Side-chain replacements in a minibinder against a sigma-70 domain protein

The target is an RNA polymerase sigma-70 domain-containing protein, possibly a single domain of it: MIEDNNTLRPDQFAEKNTLRKNLDMILNMLDDREAKIVKMRYGIDGPRYTLEQVGEEFNVTRERVRQIEQKVIQKLKEHAGLQKILGIEDDIAKMEQNQIKGKK

The starting design is an 81-residue minibinder: PSEEERERRQYRFMAQLFNEMLRIAERAGLTEEELEQMRNIFEFLAVIMFANSPQRRRFQRVFRRSFERLRRRLRREERRQ

Folding the sequences together gives this model.
């Protein structure tokens, strides 16, 4: 009974999507309100909304939505462990060290 | 690490994610909605990973073009079925 797992079924692809997993890990760093604002502004799991439309949803001004969005983006950019959580710094550094060791 | 080296690492990471998405889409036959979701997620990650720099705009331009090629290829495969 040998099963070939080289091909993933569509539902398994949704769960194995590295892009989606990275997004989910990032969104888990945010509270529910921040995460929903990001999802609405970037069209994640739904349509894209303007600042005004998001403000209507949360009963705040468009300027307040803009401030929240900017704070979220800045918080994520400054997150010390974000690249480790995503696994990019260690893997890329190892690849570059191997390239320096080899003929390049 | 220098700022340029950090940006190069981030660019390669995003390129690797995009290439993985291409392989998954071709093998699994992603729907148009799933492709749009991946594009929107990818754009959000790019905002987080890059400063306001020319590399971000170049990255977005290159990947937008590659994304459109993927959509055209998947539409052709869908018609054959």
């Amino acid at each position: 009974m040998i099963e070939d797992n080289n091909t993933l079924r569509p539902d398994q692809f949704a769960e194995k999507n590295t892009l989606r997993k990275n997004l989910d890990m990032i969104l888990n760093m945010l509270d529910d309100r921040e995460a929903k604002i990001v999802k609405m502004r970037y069209g994640i799991d739904g349509p894209r909304y303007t600042l005004e439309q998001v403000g209507e949803e949360f009963n705040v001004t468009r300027e307040r939505v803009r401030q929240i969005e900017q704070k979220v983006i800045q918080k994520l950019k400054e997150h010390a462990g974000l690249q480790k959580i995503l696994g990019i710094e260690d893997d890329i550094a190892k690849m570059e060290q191997n390239q320096i060791k080899g003929k390049k | 690490p220098s700022e340029e080296e950090r940006e190069r690492r981030q660019y390669r990471f995003m390129a690797q994610l995009f290439n993985e998405m291409l392989r998954i889409a071709e093998r699994a036959g992603l729907t148009e909605e799933e492709l749009e979701q991946m594009r929107n997620i990818f754009e959000f990650l790019a905002v987080i990973m890059f400063a306001n720099s020319p590399q971000r705009r170049r990255f977005q331009r290159v990947f937008r073009r590659s994304f459109e090629r993927l959509r055209r290829r998947l539409r052709r495969e869908e018609r054959r079925q």

The site is a largely helical, hydrophobic surface formed by target Leu19, Leu23, Ile26, Val38, Ile73 and Leu76. It is bordered by target Leu86 and Ile88, and by the stretch from target Tyr42 to Arg48. The binder's second helix lays Ile41, Phe44, Leu45 and Ile48 on this surface, while its first helix contributes Phe13 and Leu17.

All structures and binding outcomes here are computational predictions, and none comes from an assay. Each mutant is built on the running best, initially the starting design, and compared with it.

1. What does E20Q + I41M do to the starting design? The pair is predicted to be damaging and is not kept. Binder Glu20 only grazes target Thr18, and Gln20 only grazes target Glu15. On the second helix, Met41 retains the isoleucine's contacts with target Leu19 and Leu23 but exchanges Ile44 for Arg20. The binder shifts, and its Leu17 leaves target Thr18. Either replacement could be responsible.

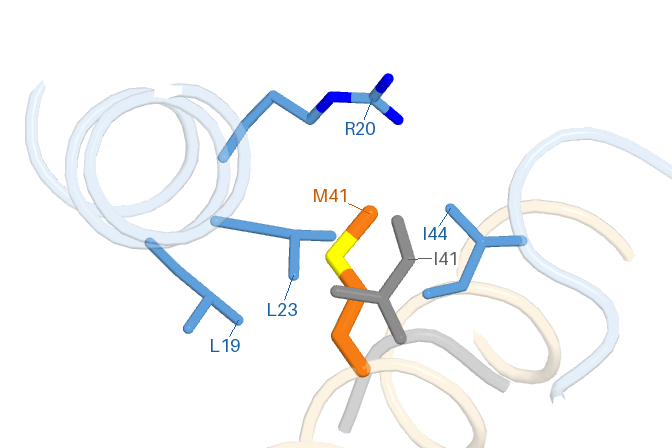
I41M beside target Leu19, Arg20, Leu23 and Ile44, with the old side chain gray, the new one orange and target residues blue. These views use one predicted model apiece and draw its polar contacts as dashes; the text follows the consensus of the predictions, so the two can differ.

2. How does A28V, on the first helix, fare? It is predicted to be damaging, so the starting design stays. The alanine hardly reaches target Phe13, whereas valine rests against target Leu8 and Gln12. Meanwhile, binder Leu17 loses target Thr18, and binder Ile41 loses target Ile44. The new packing at the periphery may come at the expense of the main site.

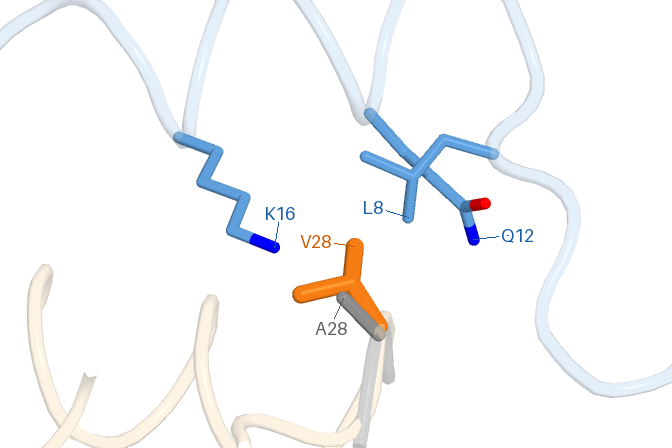
A28V near target Leu8, Gln12 and Lys16, with the old binder overlaid on the new pose.

3. What follows from R27M + I48D? This mutant is predicted to be severely damaging. Originally, binder Arg27 hydrogen-bonds to the backbone of target Asn6, and binder Ile48 sits against target Ile26 and Leu76. The mutant cannot be placed reliably, so its contacts are unknown. Burying a carboxylate among hydrophobic side chains is a plausible cost, but methionine also cannot supply the arginine's hydrogen bond.

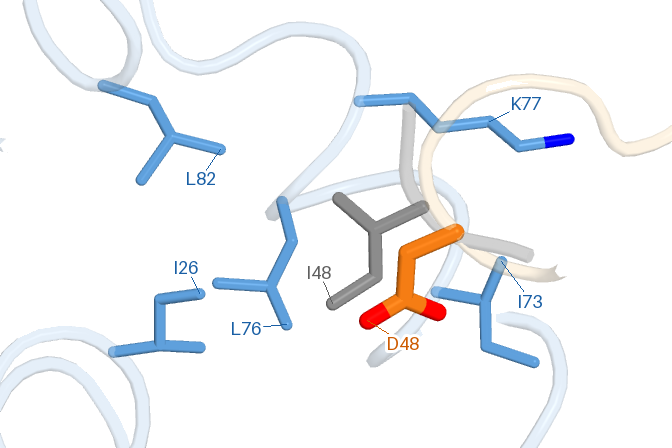
I48D overlaid on the earlier pose, among target Ile26, Ile73, Leu76, Lys77 and Leu82.

4. What is the effect of L45I + M49L, a turn apart on the second helix? The pair is predicted to be advantageous and gives a new running best. Binder position 45 moves its contact from target Leu19 to Ile26, and position 49 from target Leu86 to Ile88. Both side chains remain hydrophobic, which suggests a better match of shape, although neither replacement can be credited separately.

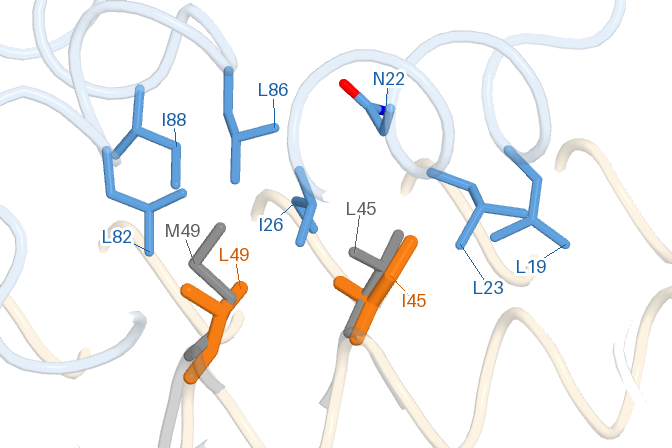
L45I + M49L with target residues including Leu19, Ile26, Leu86 and Ile88.

5. How does the design respond to the charge reversal E20K? The replacement is predicted to be damaging. In the running best, binder Glu20 lies against target Thr18, while the lysine merely brushes target Glu15. Other contacts rearrange, with binder Arg9 leaving target Ile92 and binder Val47 gaining target Tyr42. Glutamate probably suits the threonine better because it can accept hydrogen bonds, which a charged lysine side chain cannot.

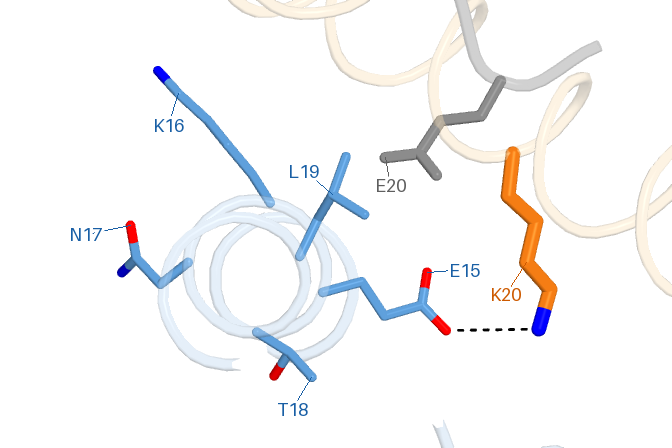
E20K beside the target stretch from Glu15 to Leu19.

6. What happens with M21V + N40Q? The combination is predicted to be highly damaging, and no dependable bound arrangement emerges. Binder Met21 has no consistent target contact beforehand, but binder Asn40 hydrogen-bonds to target Arg48 and to the backbone of target Tyr42 and Gly43. Glutamine's extra methylene could push the amide out of register with these partners. Valine, a poorer helix former than methionine, may also contribute.

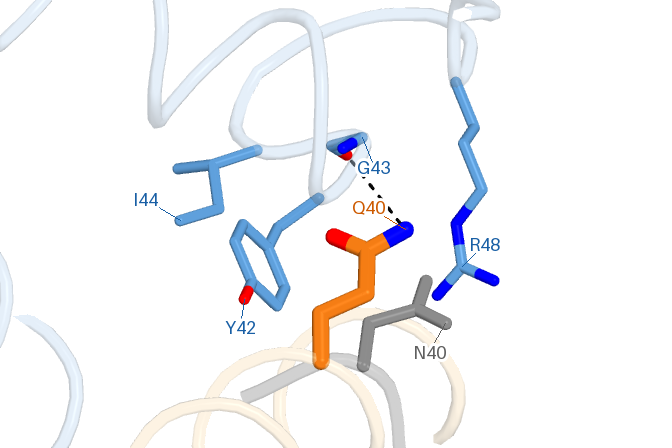
N40Q beside target Tyr42, Gly43, Ile44 and Arg48.

7. Where does M38R, on the second helix, leave the design? It is predicted to be advantageous and joins L45I + M49L in the running best. Like the methionine, arginine leans on target Leu19, presumably through its aliphatic stem, which could leave the charged tip in water. Binder Phe44 gains target Ile73, while binder Gln37 loses its packing against target Ile44. No new salt bridge appears, and the contacts do not clearly explain the gain.

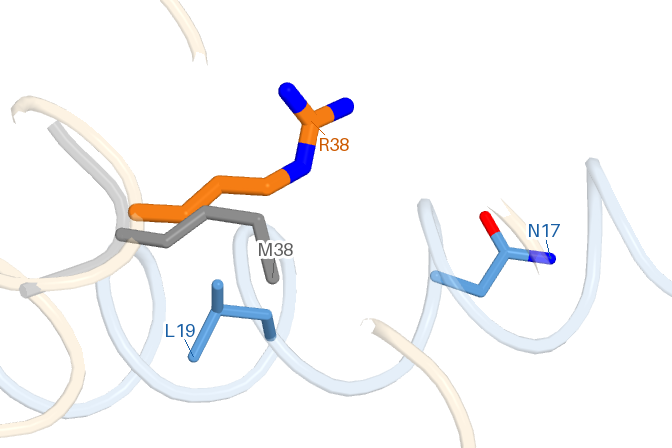
M38R beside target Asn17 and Leu19.

8. What comes of I48L, which exchanges one isomer for another? This mutant is predicted to be damaging. Leucine keeps the isoleucine's contacts with target Ile26 and Leu76 and adds Ile73. However, binder Ile45 comes off target Ile26, and binder Ala51 off target Lys77. The position of the side-chain branch seems to affect how neighbouring residues settle, so equal size and similar hydrophobicity need not mean equal fit.

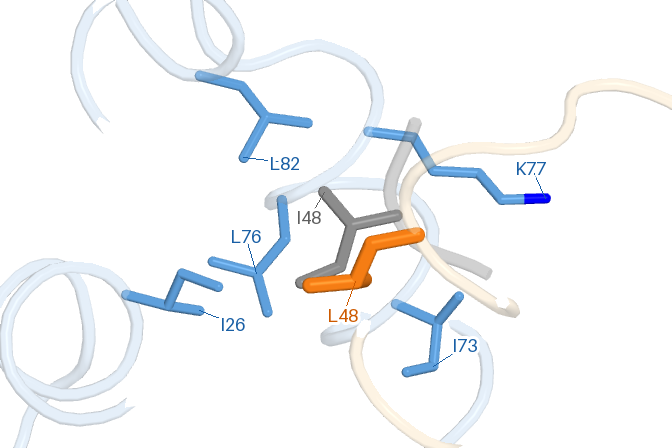
I48L among target Ile26, Ile73, Leu76, Lys77 and Leu82.

9. How does F13Y + E20K, both on the first helix, compare? The pair is predicted to be damaging. Tyrosine covers target Leu86 and Ile88 just as phenylalanine does. Binder Glu20, by now touching target Glu15 and hydrogen-bonded to target Thr18, gives way to a lysine that only skims that glutamate. Since E20K alone is unfavorable in mutant 5, it may account for this result, leaving the tyrosine's effect unresolved.

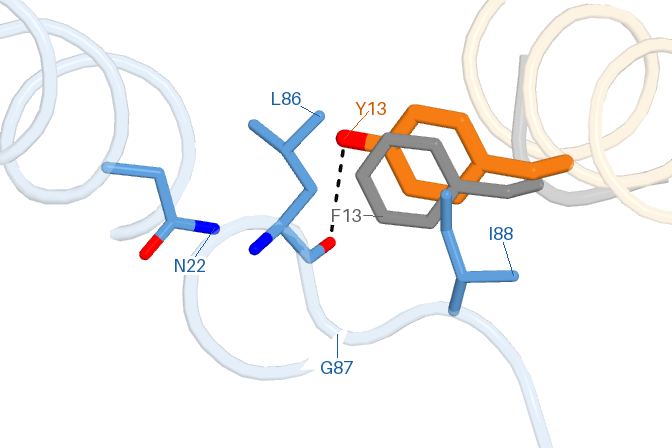
F13Y beside target Asn22, Leu86, Gly87 and Ile88.

10. What does I41M + I48W bring? It is predicted to be strongly damaging. Binder Met41 again trades target Ile44 for Arg20. Tryptophan retains target Ile26 and Leu76 and extends to Leu82 and Leu86. Yet binder Phe13 loses target Ile88, binder Phe44 loses target Ile73, and binder Glu20 loses its hydrogen bond to target Thr18. The bulky ring may disturb the surrounding fit, though its effect is not isolated.

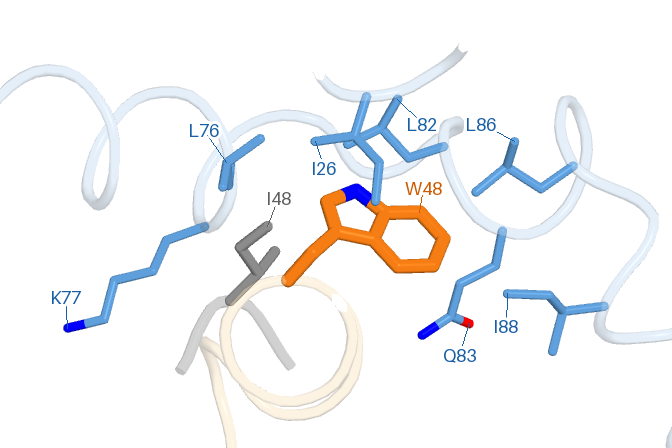
I48W with target residues including Ile26, Leu76, Leu82 and Leu86.

11. What is the result of L17Y + M21R on the first helix? These replacements are predicted to be very damaging. Binder Leu17 rests on target Thr18 and Leu19, whereas tyrosine lies against target Ile88, Asp91 and Met95, hydrogen-bonding to the aspartate. Binder Arg21 forms a salt bridge with target Glu15, where methionine has no lasting partner. The pose moves, breaking the same contacts of binder Phe13, Glu20 and Phe44 as in mutant 10. The new polar interactions apparently fail to repay that displacement.

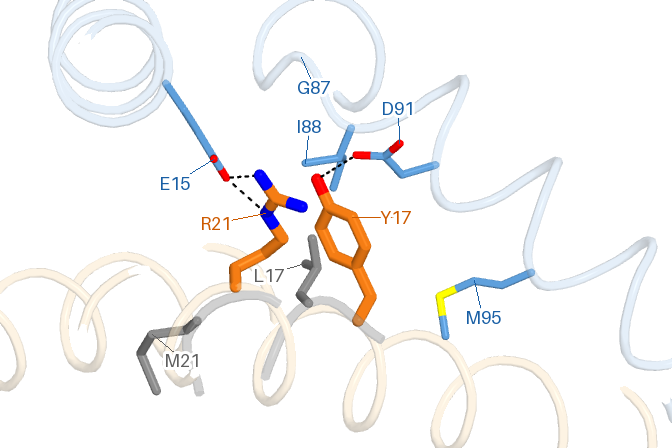
L17Y + M21R near target Glu15, Ile88, Asp91 and Met95, with the old binder overlaid on the new pose.

12. How does I41R + F42Y turn out? The mutant is predicted to be severely damaging. Binder Arg41 gives up the isoleucine's contacts with target Leu19 and Ile44, lying along target Arg20 and Leu23 and forming salt bridges with Asp24 and Asp45. The binder's new tyrosine presses on target Leu19, which the phenylalanine scarcely reaches. The binder shifts, its Leu17 and Glu20 lose interactions with target Thr18, and its Arg38 leaves target Leu19. Salt bridges may be a poor exchange for this packing, although the tyrosine could share the blame.

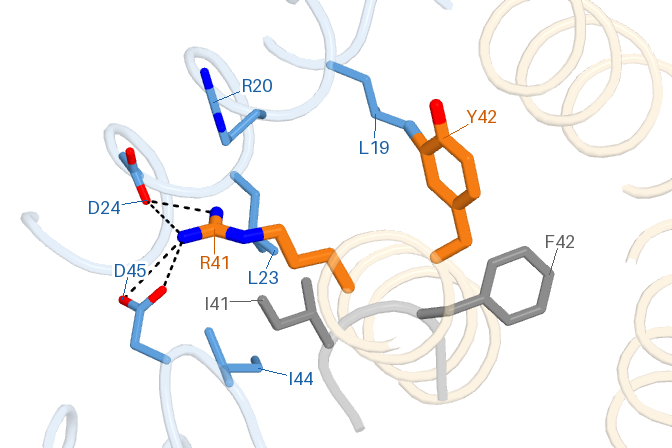
I41R + F42Y among target Leu19, Arg20, Leu23, Asp24, Ile44 and Asp45.

13. What does I48R do on its own? It is predicted to be highly damaging. Isoleucine nestles against target Ile26 and Leu76, but with arginine the binder has no trustworthy placement. A long, charged side chain probably cannot be accommodated in this hydrophobic spot. Together with the aspartate, leucine and tryptophan mutants, this suggests that binder position 48 needs both nonpolar character and a particular shape.

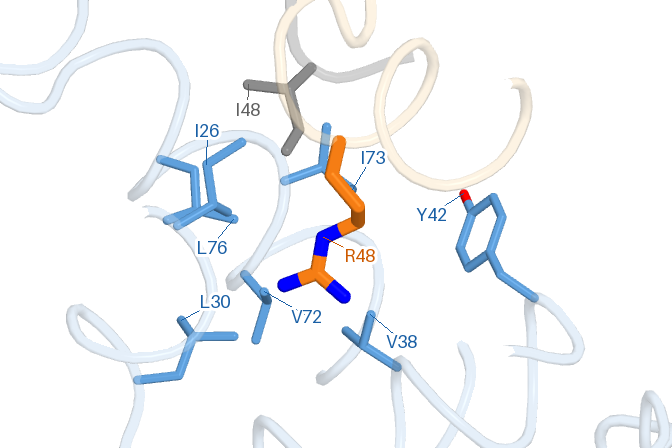
I48R overlaid on the earlier pose, with target residues including Ile26, Val38, Ile73 and Leu76.

14. What happens when V47F puts a ring on the second helix? It is predicted to be tolerated, with essentially no change, and is not carried forward. Both side chains contact target Tyr42 and Ile73. The pose adjusts, so that binder Ile48 exchanges target Ile26 for Ile73, which binder Phe44 releases. Position 47 appears to have room for extra bulk without profiting from it.

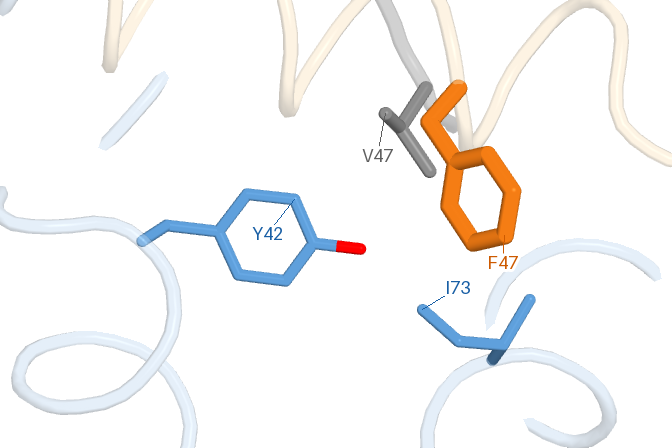
V47F beside target Tyr42 and Ile73.

15. How does F13I affect the design? The replacement is predicted to be damaging. Phenylalanine spans target Leu86 and Ile88, whereas isoleucine reaches only Leu86. Binder Leu49 also moves from target Ile88 to Leu86. Uncovering target Ile88 is a likely cost, and new contacts from binder Ile48 and Ala51 to target Lys77 do not seem to offset it.

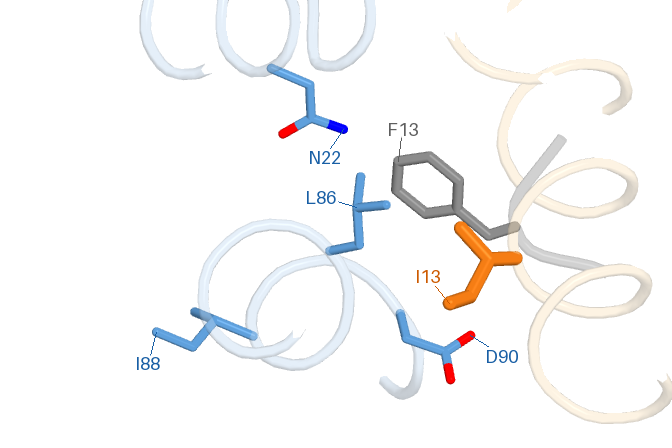
F13I beside target Asn22, Leu86, Ile88 and Asp90.

16. What comes of I41M + V47D? The pair is predicted to be advantageous, and both replacements enter the running best. Here binder Met41 adds target Arg20 while keeping Leu19, Leu23 and Ile44, the last of which it loses in mutants 1 and 10. Binder Asp47 gives up the valine's contact with target Ile73 but stays against target Tyr42 and hydrogen-bonds to it. Binder Phe44 also gains target Leu76. A carboxylate suits a tyrosine hydroxyl, and flexible methionine may fill its site better in this setting, but neither replacement is tested alone.

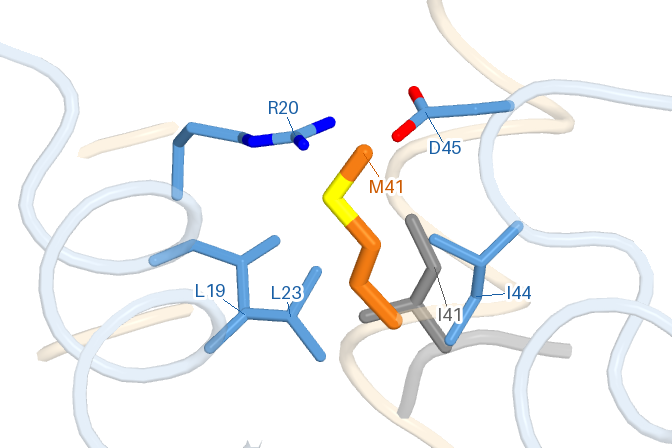
I41M among target Leu19, Arg20, Leu23, Ile44 and Asp45.

17. What is the effect of Q10N on the first helix? It is predicted to be tolerated, making no appreciable difference, and the running best keeps its glutamine. Binder Gln10 lies against target Ile88, while the shorter asparagine only brushes target Lys77, Gln83 and Ile88. This contact seems to contribute little, perhaps because binder Phe13 and Leu49 already cover that isoleucine.

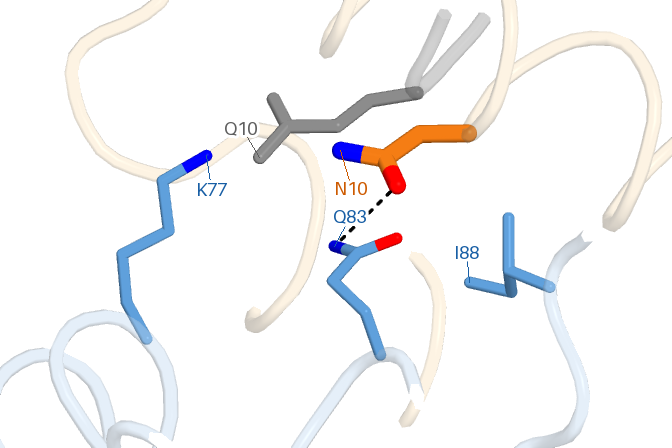
Q10N near target Lys77, Gln83 and Ile88.

The best design overall carries M38R + I41M + L45I + V47D + M49L. It is predicted to be far better than the start, and its interface is modelled with confidence.

Its sequence is: PSEEERERRQYRFMAQLFNEMLRIAERAGLTEEELEQRRNMFEFIADILFANSPQRRRFQRVFRRSFERLRRRLRREERRQ

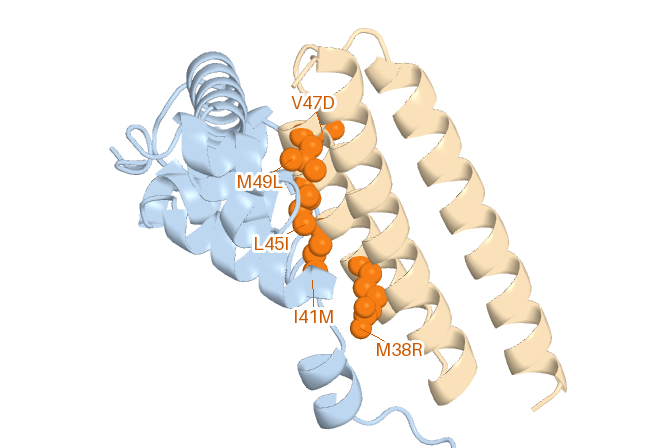
The whole final complex, with the target pale blue, the binder pale orange and the side chains that differ from the start as orange spheres.

The predictions favor a binder whose second helix presents a closely fitted hydrophobic face. Binder Phe44, never itself replaced, sits at the centre, reaching from target Leu23 and Ile26 to Tyr42, Ile73 and Leu76. Position 48 does best with isoleucine, and isoleucine at 45 with leucine at 49 is favored as a pair. Position 41 appears to suit a nonpolar side chain covering target Leu19, Leu23 and Ile44, with methionine favored only in the mutant that also has aspartate at 47. On the first helix, the preferred designs keep an aromatic ring at 13 across target Leu86 and Ile88, and leucine at 17 on target Thr18 and Leu19.

Around this face, the predictions favor polar residues with well-placed partners: binder Glu20 at target Thr18, binder Gln37 and Asn40 along the backbone around target Gly43, binder Glu43 opposite target Arg48, and binder Asp47 at target Tyr42. Arginine is preferred to methionine at binder position 38. The predictions argue against charge, extra bulk or altered branching at 48, lysine at 20, isoleucine at 13 and valine at 28. They also disfavor combinations that lengthen binder Asn40, or that gain salt bridges while pulling the binder away from target Thr18 and Leu19.